The binder in this study, a nanobody, was modelled against a patch of a PqqD family protein from an Acidobacteriota bacterium, where an arginine-bearing strand runs beside a helix. All structures and binding effects described here were computed, and none was measured.

Target sequence: MKRKRNFLAMTPLRARDWNVGEDGRVRVLVPRYGSHRFGRWLAARVDRGPIRVRLDQTGSLVWKACDGTRNVAQIAEQVAPDLQAGSDEIHDRMSTYFRELEVSRFIRWQ

Starting nanobody: QVQLQESGGGLVQAGGSLRLSCAAAGRTDIINIIGWFRQAPGKEREFVGTMRWSDGSTYYADSVKGRFIISRDNAKNTVYLQMNSLKPEDTAVYYCAAELRLGEFMYLDLYWGQGTQVTVSS

Predicted complex (target, then binder):
């Protein structure tokens, strides 16, 4: 179900560590055992790094734009050429993506 | 929500054959690519071969092409690595790994099994 409030005017900010791989695409780093002291202690003991979530090209472009200075509408216009899609399709895909990012706590709203 | 469990490793003579299994359980509907990697002691993890889940197409490293065959049993959600004409240099821990689609524009960077040891004696 599509939300009716002013989603396009909301401004996302990245809330997870991340890096860029050799393919130029983003990996979002998710703590495997939680972020608190015990989880970090355990991760160090078993020598397991964080879970790495790979974003494709479009996802990476959007992620990099989530620096707290642009709203969803501005980000959508920025990545529209890469999607090669109509305005409504871009907004639907963006809504889905941002909902997934929010639910996963990859971003927060300013 | 996907579990990968390798089995079938062991000791085998050079020139022999061995069949590895990778059983996938849980949310297997999100598997995009599944495949095999191996790591010999003191060396970096090496690509062996992959299968695209949707159509079964395969791709192999040059070092194993013609000797190793990846297949799948859809009823059991199990991928096999048939290893023929084995050489001592095939000795390694073999890992099953899968790429999972997590959402719009998002994938899990390879999800790994625990590995199974293959030792080829001369």
């Amino acid at each position: 179900m599509k939300r009716k409030r002013n989603f396009l005017a909301m401004t996302p900010l990245r809330a997870r560590d991340w890096n860029v791989g050799e393919d130029g695409r983003v990996r979002v780093l998710v703590p495997r055992y939680g972020s608190h002291r015990f989880g970090r202690w355990l991760a160090a003991r078993v020598d397991r790094g964080p879970i790495r979530v790979r974003l494709d090209q479009t996802g990476s472009l959007v992620w990099k734009a989530c620096d707290g200075t642009r709203n969803v509408a501005q980000i959508a216009e920025q990545v529209a050429p890469d999607l090669q899609a109509g305005s409504d399709e871009i907004h639907d895909r963006m809504s889905t993506y941002f909902r997934e990012l929010e639910v996963s706590r990859f971003i927060r709203w300013q | 929500q996907v579990q990968l469990q390798e089995s079938g490793g062991g000791l085998v003579q050079a020139g022999g054959s061995l069949r590895l299994s990778c059983a996938a359980a849980g949310r297997t509907d999100i598997i995009n690519i599944i495949g095999w990697f191996r790591q010999a002691p003191g060396k970096e993890r090496e690509f062996v071969g992959t299968m695209r889940w949707s159509d079964g197409s395969t791709y192999y490293a040059d070092s194993v092409k013609g000797r190793f065959i990846i297949s799948r049993d859809n009823a059991k959600n199990t991928v096999y690595l048939q290893m023929n004409s084995l050489k001592p240099e095939d000795t390694a821990v073999y890992y099953c790994a899968a790429e999972l689609r997590l959402g719009e524009f998002m994938y899990l960077d390879l999800y790994w099994g625990q590995g199974t040891q293959v030792t080829v004696s001369s």

Residues are numbered sequentially along each chain, without an antibody numbering scheme. The starting interface came from the nanobody's third binding loop, CDR3. Its backbone hydrogen-bonded to target R52, R54 and D56, its acidic side chains paired with target arginines, and its F105 and M106 lay between strand and helix. A script made each candidate from the template, meaning the best design so far. Every substitution was in the binder.

In the computational screen, F105V was predicted to weaken binding. The phenylalanine had touched target D56, T58, G59, R93 and Y97, while its backbone bonded to D56. Valine is much smaller and may have covered too little of this surface, although the candidate gave no reliable complex to inspect.

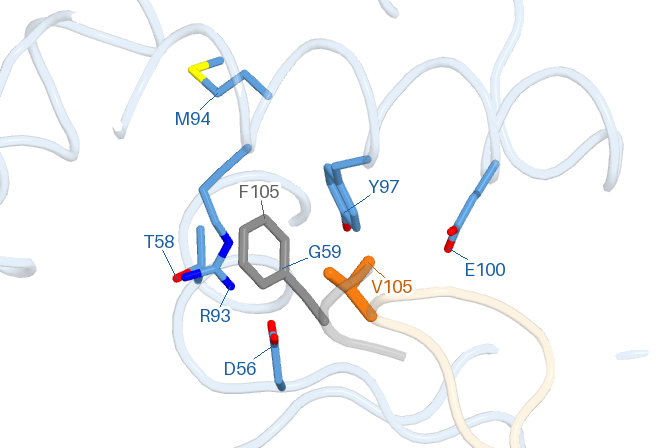
F105V near target D56, R93 and Y97, with the old side chain in gray, the new one in orange and target residues in blue. Dashes in these pictures mark polar contacts in a single prediction; the discussion ignores those that don't recur across predictions.

Bottom line on F105L: poorer predicted binding. Leucine kept the hydrophobic character but lacked the flat ring that had lain against target R93 and Y97. The binder could not be placed with confidence, which suggested that hydrophobicity alone was insufficient.

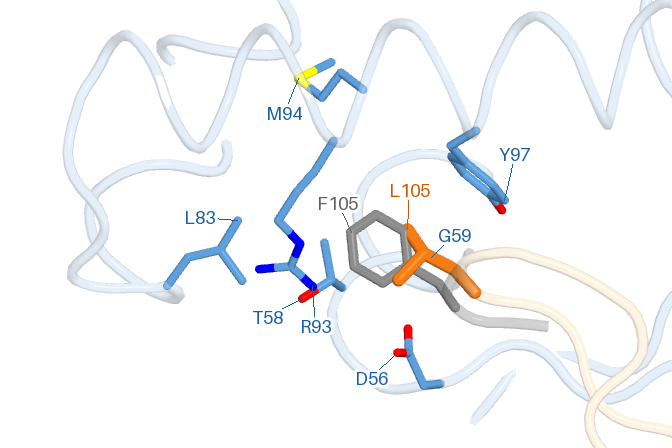
F105L with target D56, G59, R93 and Y97.

F105N was expected to render the binder less potent than the template at binding the target. Again the complex was uncertain. A small polar amide is costly to bury and was probably a poor replacement for a ring beside target Y97.

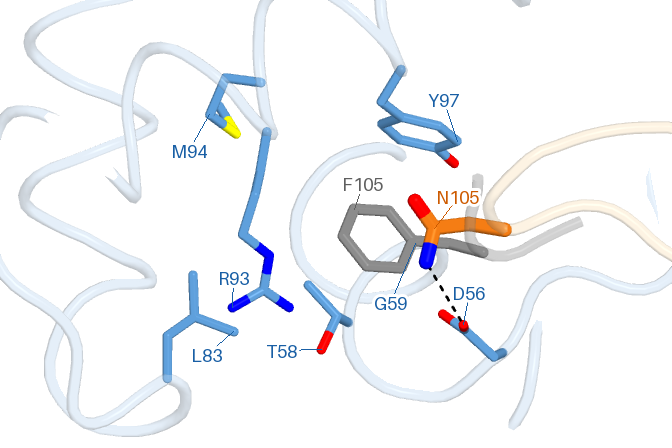
F105N with target D56, T58, R93 and Y97.

Together, R101K, G103S, F105P and L110F were predicted to weaken binding, and no dependable complex emerged. Binder R101 and L110 had made no steady contact, and G103 had only grazed target E100. Proline removed both the ring and the backbone NH at position 105, making it a suspect, but this candidate could not separate the effects.

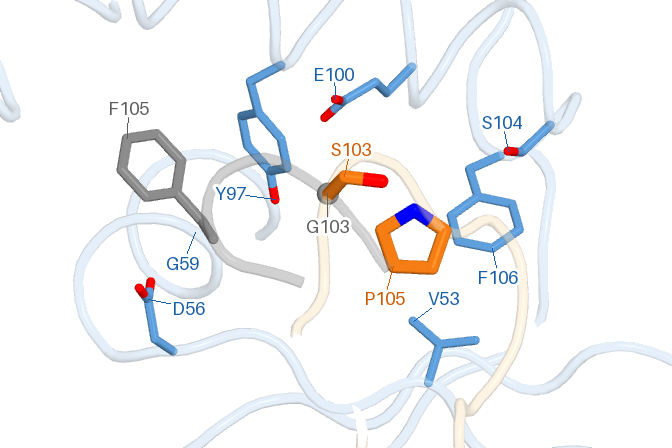
F105P and G103S laid onto the template's pose, near target D56, Y97 and E100.

For L110F alone, the bottom line was essentially unchanged predicted binding. Neither leucine nor phenylalanine held a steady contact with the target, so the extra bulk apparently had nothing to act on. The template kept its leucine.

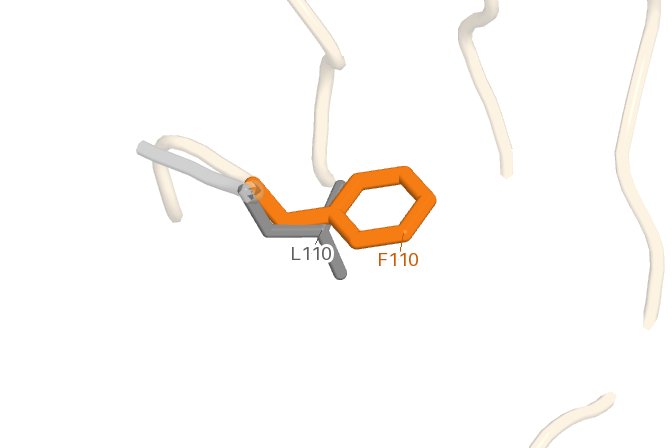
L110F, with no target residue close enough to be drawn.

The combination of L102S, E104L, F105L and L108Q was expected to make the binder less potent. Binder L102 had rested on target V53, E104 had formed a salt bridge with R93, and L108 had brushed I51 and R52. Their replacements could not be placed reliably. F105L had already fared poorly alone, so little could be learned about the other substitutions.

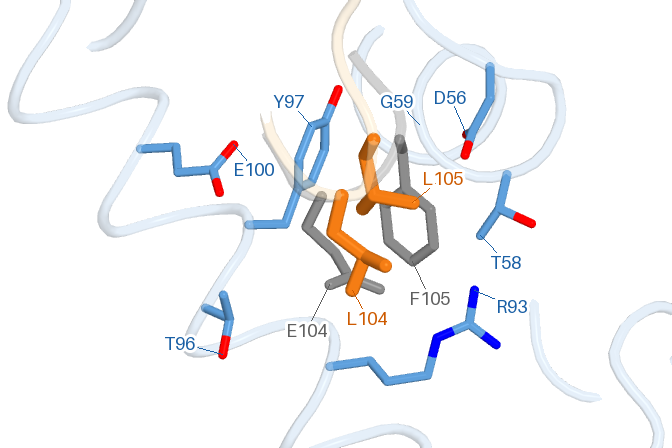
F105L and E104L with target D56, R93, Y97 and E100.

In the screen, D109E was predicted to strengthen binding greatly. The aspartate had formed salt bridges with target R27 and R52, plus a backbone hydrogen bond with R52. Glutamate kept these and also lay against R27. Its extra methylene probably let the same charge reach the arginines more comfortably, though the contact change was modest for so large a gain. This candidate became the template.

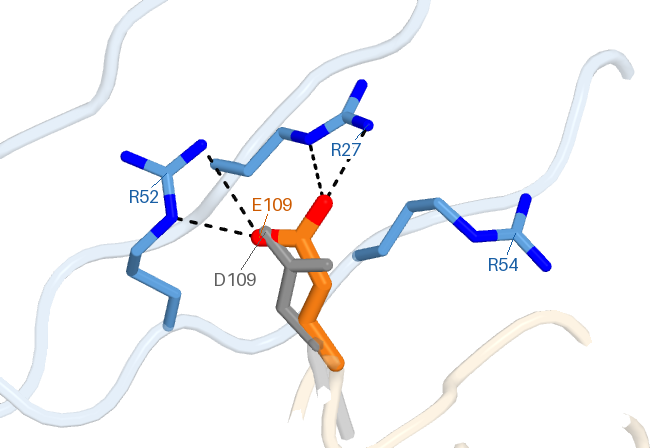
D109E with target R27, R52 and R54.

Bottom line on M106L: much poorer predicted binding. Leucine touched the same target residues as methionine, namely V53, L55, Y97, E100 and F106. Nearby, however, binder E104 lost its close packing with target R93 and Y97, and binder F105 lost G59. The branched side chain may have nudged its neighbours in this template, but the contacts did not fully explain the drop.

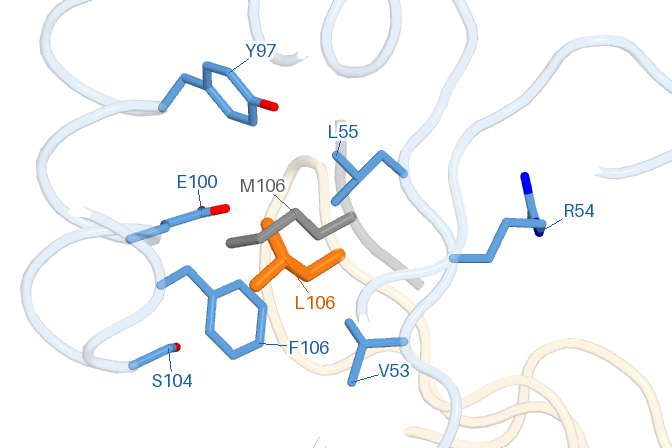
M106L with target V53, L55, Y97 and F106.

Made together, L102A, F105A, M106F and Y107I were expected to leave the binder far less potent. They trimmed the side chains that had met target V53 and Y97, put a rigid ring between strand and helix, and removed the tyrosine lying along target R54. No trustworthy complex resulted, and no single substitution could be blamed.

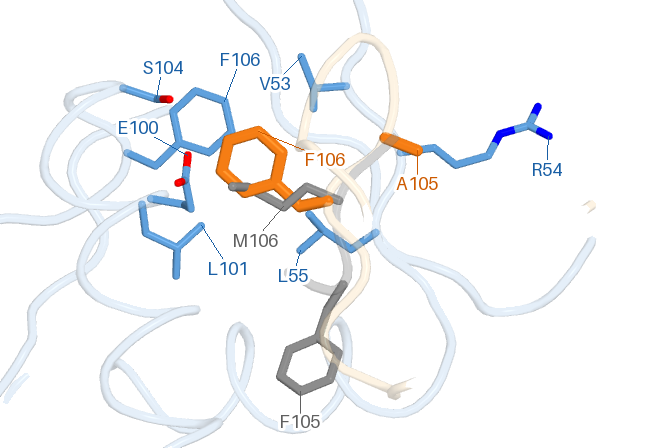
M106F and F105A with target V53, L55, E100 and F106.

The screen predicted that E104Y would weaken binding. Tyrosine kept the backbone hydrogen bond to target E100 and leaned on R93 and T96, but lost the Y97 contact and the salt bridge with R93. A neutral ring apparently served less well than a negative charge beside this arginine.

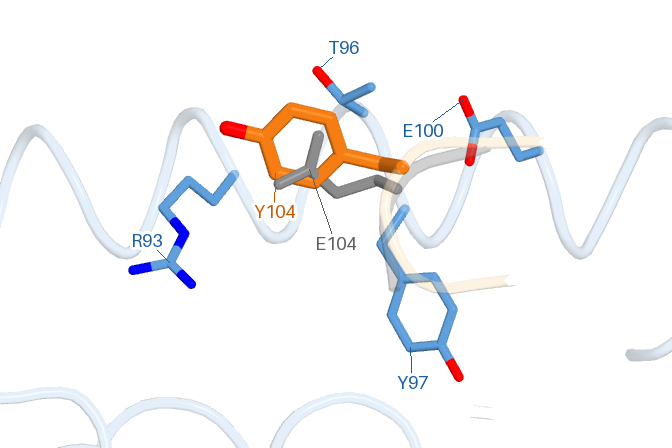
E104Y with target R93, T96, Y97 and E100.

For F105I, the bottom line was little change in predicted binding. Isoleucine kept the backbone bond to target D56 and contacts with G59 and Y97, gave up T58 and R93, and gained L101 and a backbone bond to E100. Binder M106 reached target L101 and S104, while binder E104 lost its salt bridge. Gains may have offset losses, so a ring was not essential here. Why isoleucine was tolerated when leucine and valine were not remained unclear, and those had been tried before D109E. The template kept F105.

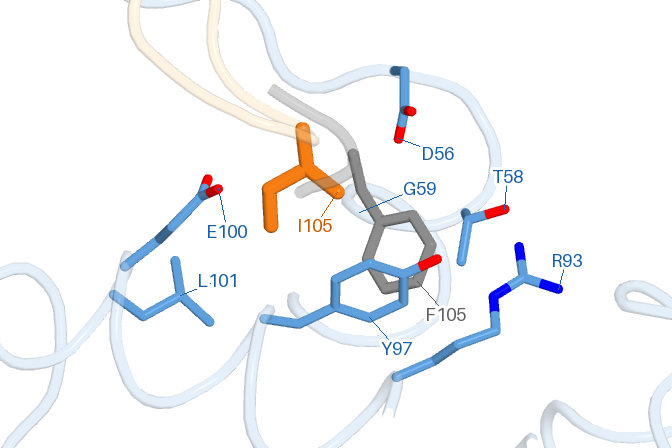
F105I with target D56, Y97, E100 and L101.

L108F was expected to render the binder far less potent. The leucine had only skimmed target I51 and R52, yet with phenylalanine the complex became uncertain. Such light contact did not explain the result. One possibility was that the ring disturbed the adjacent residues, Y107 and E109, whose backbones paired with the target strand.

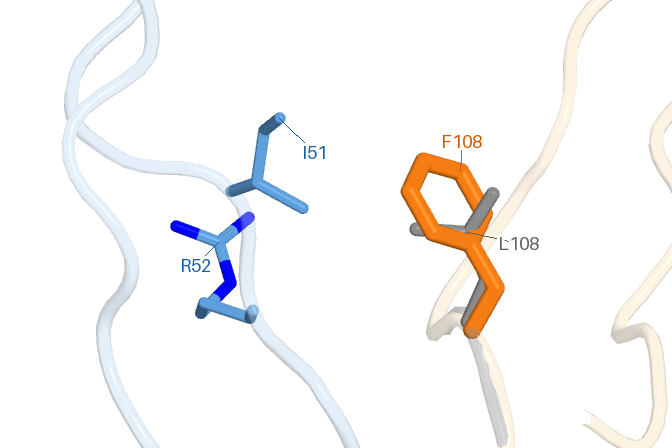
L108F with target I51 and R52.

As a group, I30S, R101K, M106L and L110F were predicted to strengthen binding. Binder positions 30, in CDR1, and 101 made no steady contact before or after, and F110 just grazed target V46. L106 touched only target V53 and E100. Elsewhere, binder E109 gained a salt bridge with target R54 and binder F105 a backbone bond to E100, while binder E104 lost its bridge to R93. Since M106L alone had been strongly unfavorable and L110F neutral, the gain seemed to depend on context and could not be assigned to any one substitution. The whole group entered the template.

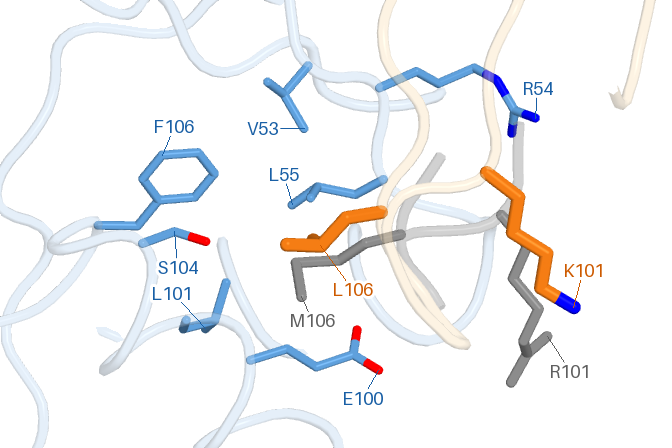
M106L and R101K with target V53, R54, L55 and E100.

Bottom line on L102Y: much poorer predicted binding. In this template the leucine nestled against target F38 and V53. The larger, more polar tyrosine may not have fitted that hydrophobic spot, though its placement was too uncertain to tell.

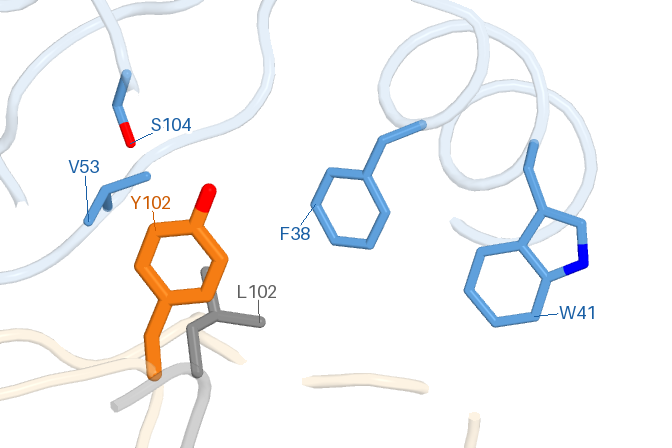
L102Y with target F38, W41 and V53.

G103S was expected to make the binder more potent than the template. Glycine had scarcely reached target E100, whereas serine hydrogen-bonded to it, as suits a hydroxyl beside a carboxylate. Binder E104 regained its salt bridge with target R93 but lost its backbone bond to E100. Binder F105 traded R93 for packing against E100, and L102 left V53. The new polar contacts plausibly outweighed the losses, and S103 was carried forward.

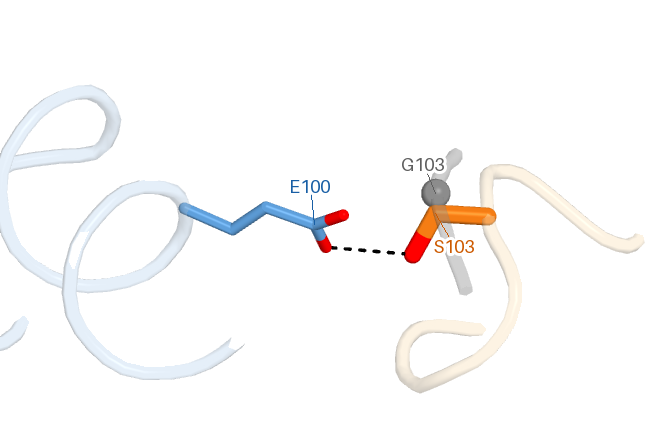
G103S with target E100.

In the screen, F105P was predicted to weaken binding severely. The phenylalanine now lay against target T96, Y97 and E100, with its backbone still bonded to D56. Proline cannot donate a backbone hydrogen bond and restricts the loop's shape, either of which might explain why no credible complex formed.

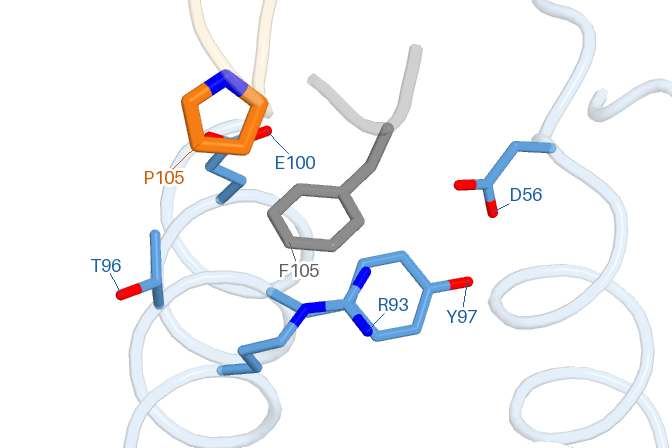
F105P laid onto the template's pose, near target D56, T96, Y97 and E100.

The bottom line on L106M was roughly unaffected predicted binding. Leucine had touched only target V53, and methionine added L55, Y97, E100 and F106. The binder shifted, and its F105 moved from target T96 and E100 toward D56, T58 and G59. The loop seemed to have alternative seatings of similar merit, so more contacts did not mean a better design. The template kept L106.

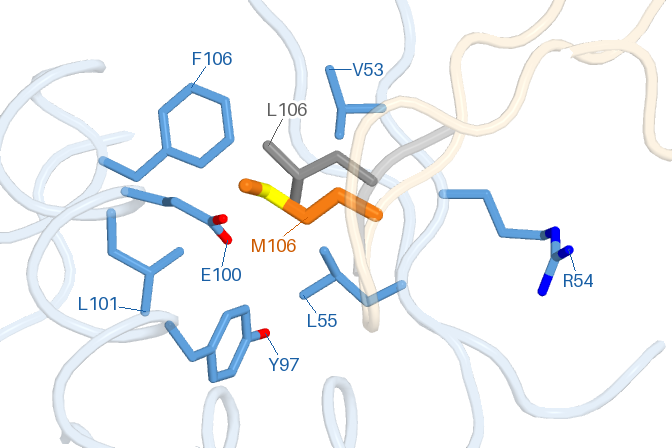
L106M with target V53, L55, Y97 and F106.

The best design overall was therefore the G103S candidate, which carried I30S, R101K, G103S, M106L, D109E and L110F. It had a confidently modelled interface and was predicted to bind far better than the starting nanobody.

Final nanobody: QVQLQESGGGLVQAGGSLRLSCAAAGRTDSINIIGWFRQAPGKEREFVGTMRWSDGSTYYADSVKGRFIISRDNAKNTVYLQMNSLKPEDTAVYYCAAELKLSEFLYLEFYWGQGTQVTVSS

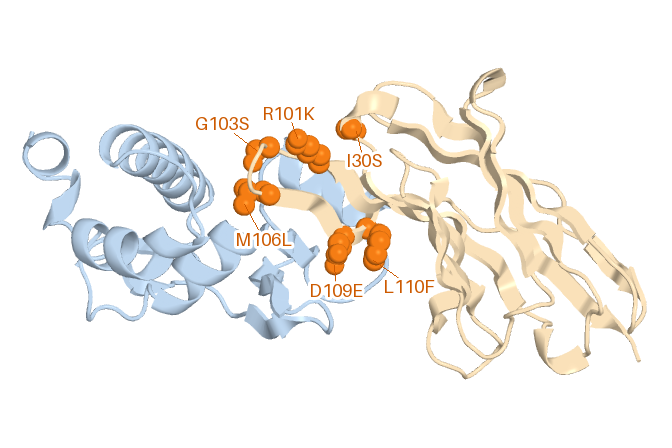
The whole final complex, with the target in pale blue, the binder in pale orange and side chains that differ from the start as orange spheres.

For this target, the predictions favor a CDR3 whose backbone pairs with target R52, R54 and D56 through binder positions 109, 107 and 105. They favor acids facing the target's arginines: glutamate over aspartate at 109 for R27 and R54, E99 for R54, and E104 for R93. A small hydrogen-bonding side chain at 103 suits target E100. Position 105 does best with a sizeable hydrophobic residue against target Y97, either phenylalanine or, in one template, isoleucine. Position 106 takes methionine or, depending on the other substitutions, leucine against target V53. Binder Y107 and Y111 lay against target R54 and R45, though neither was varied alone. The predictions disfavor proline, asparagine, valine or leucine at 105, tyrosine at 102 or 104, and phenylalanine at 108.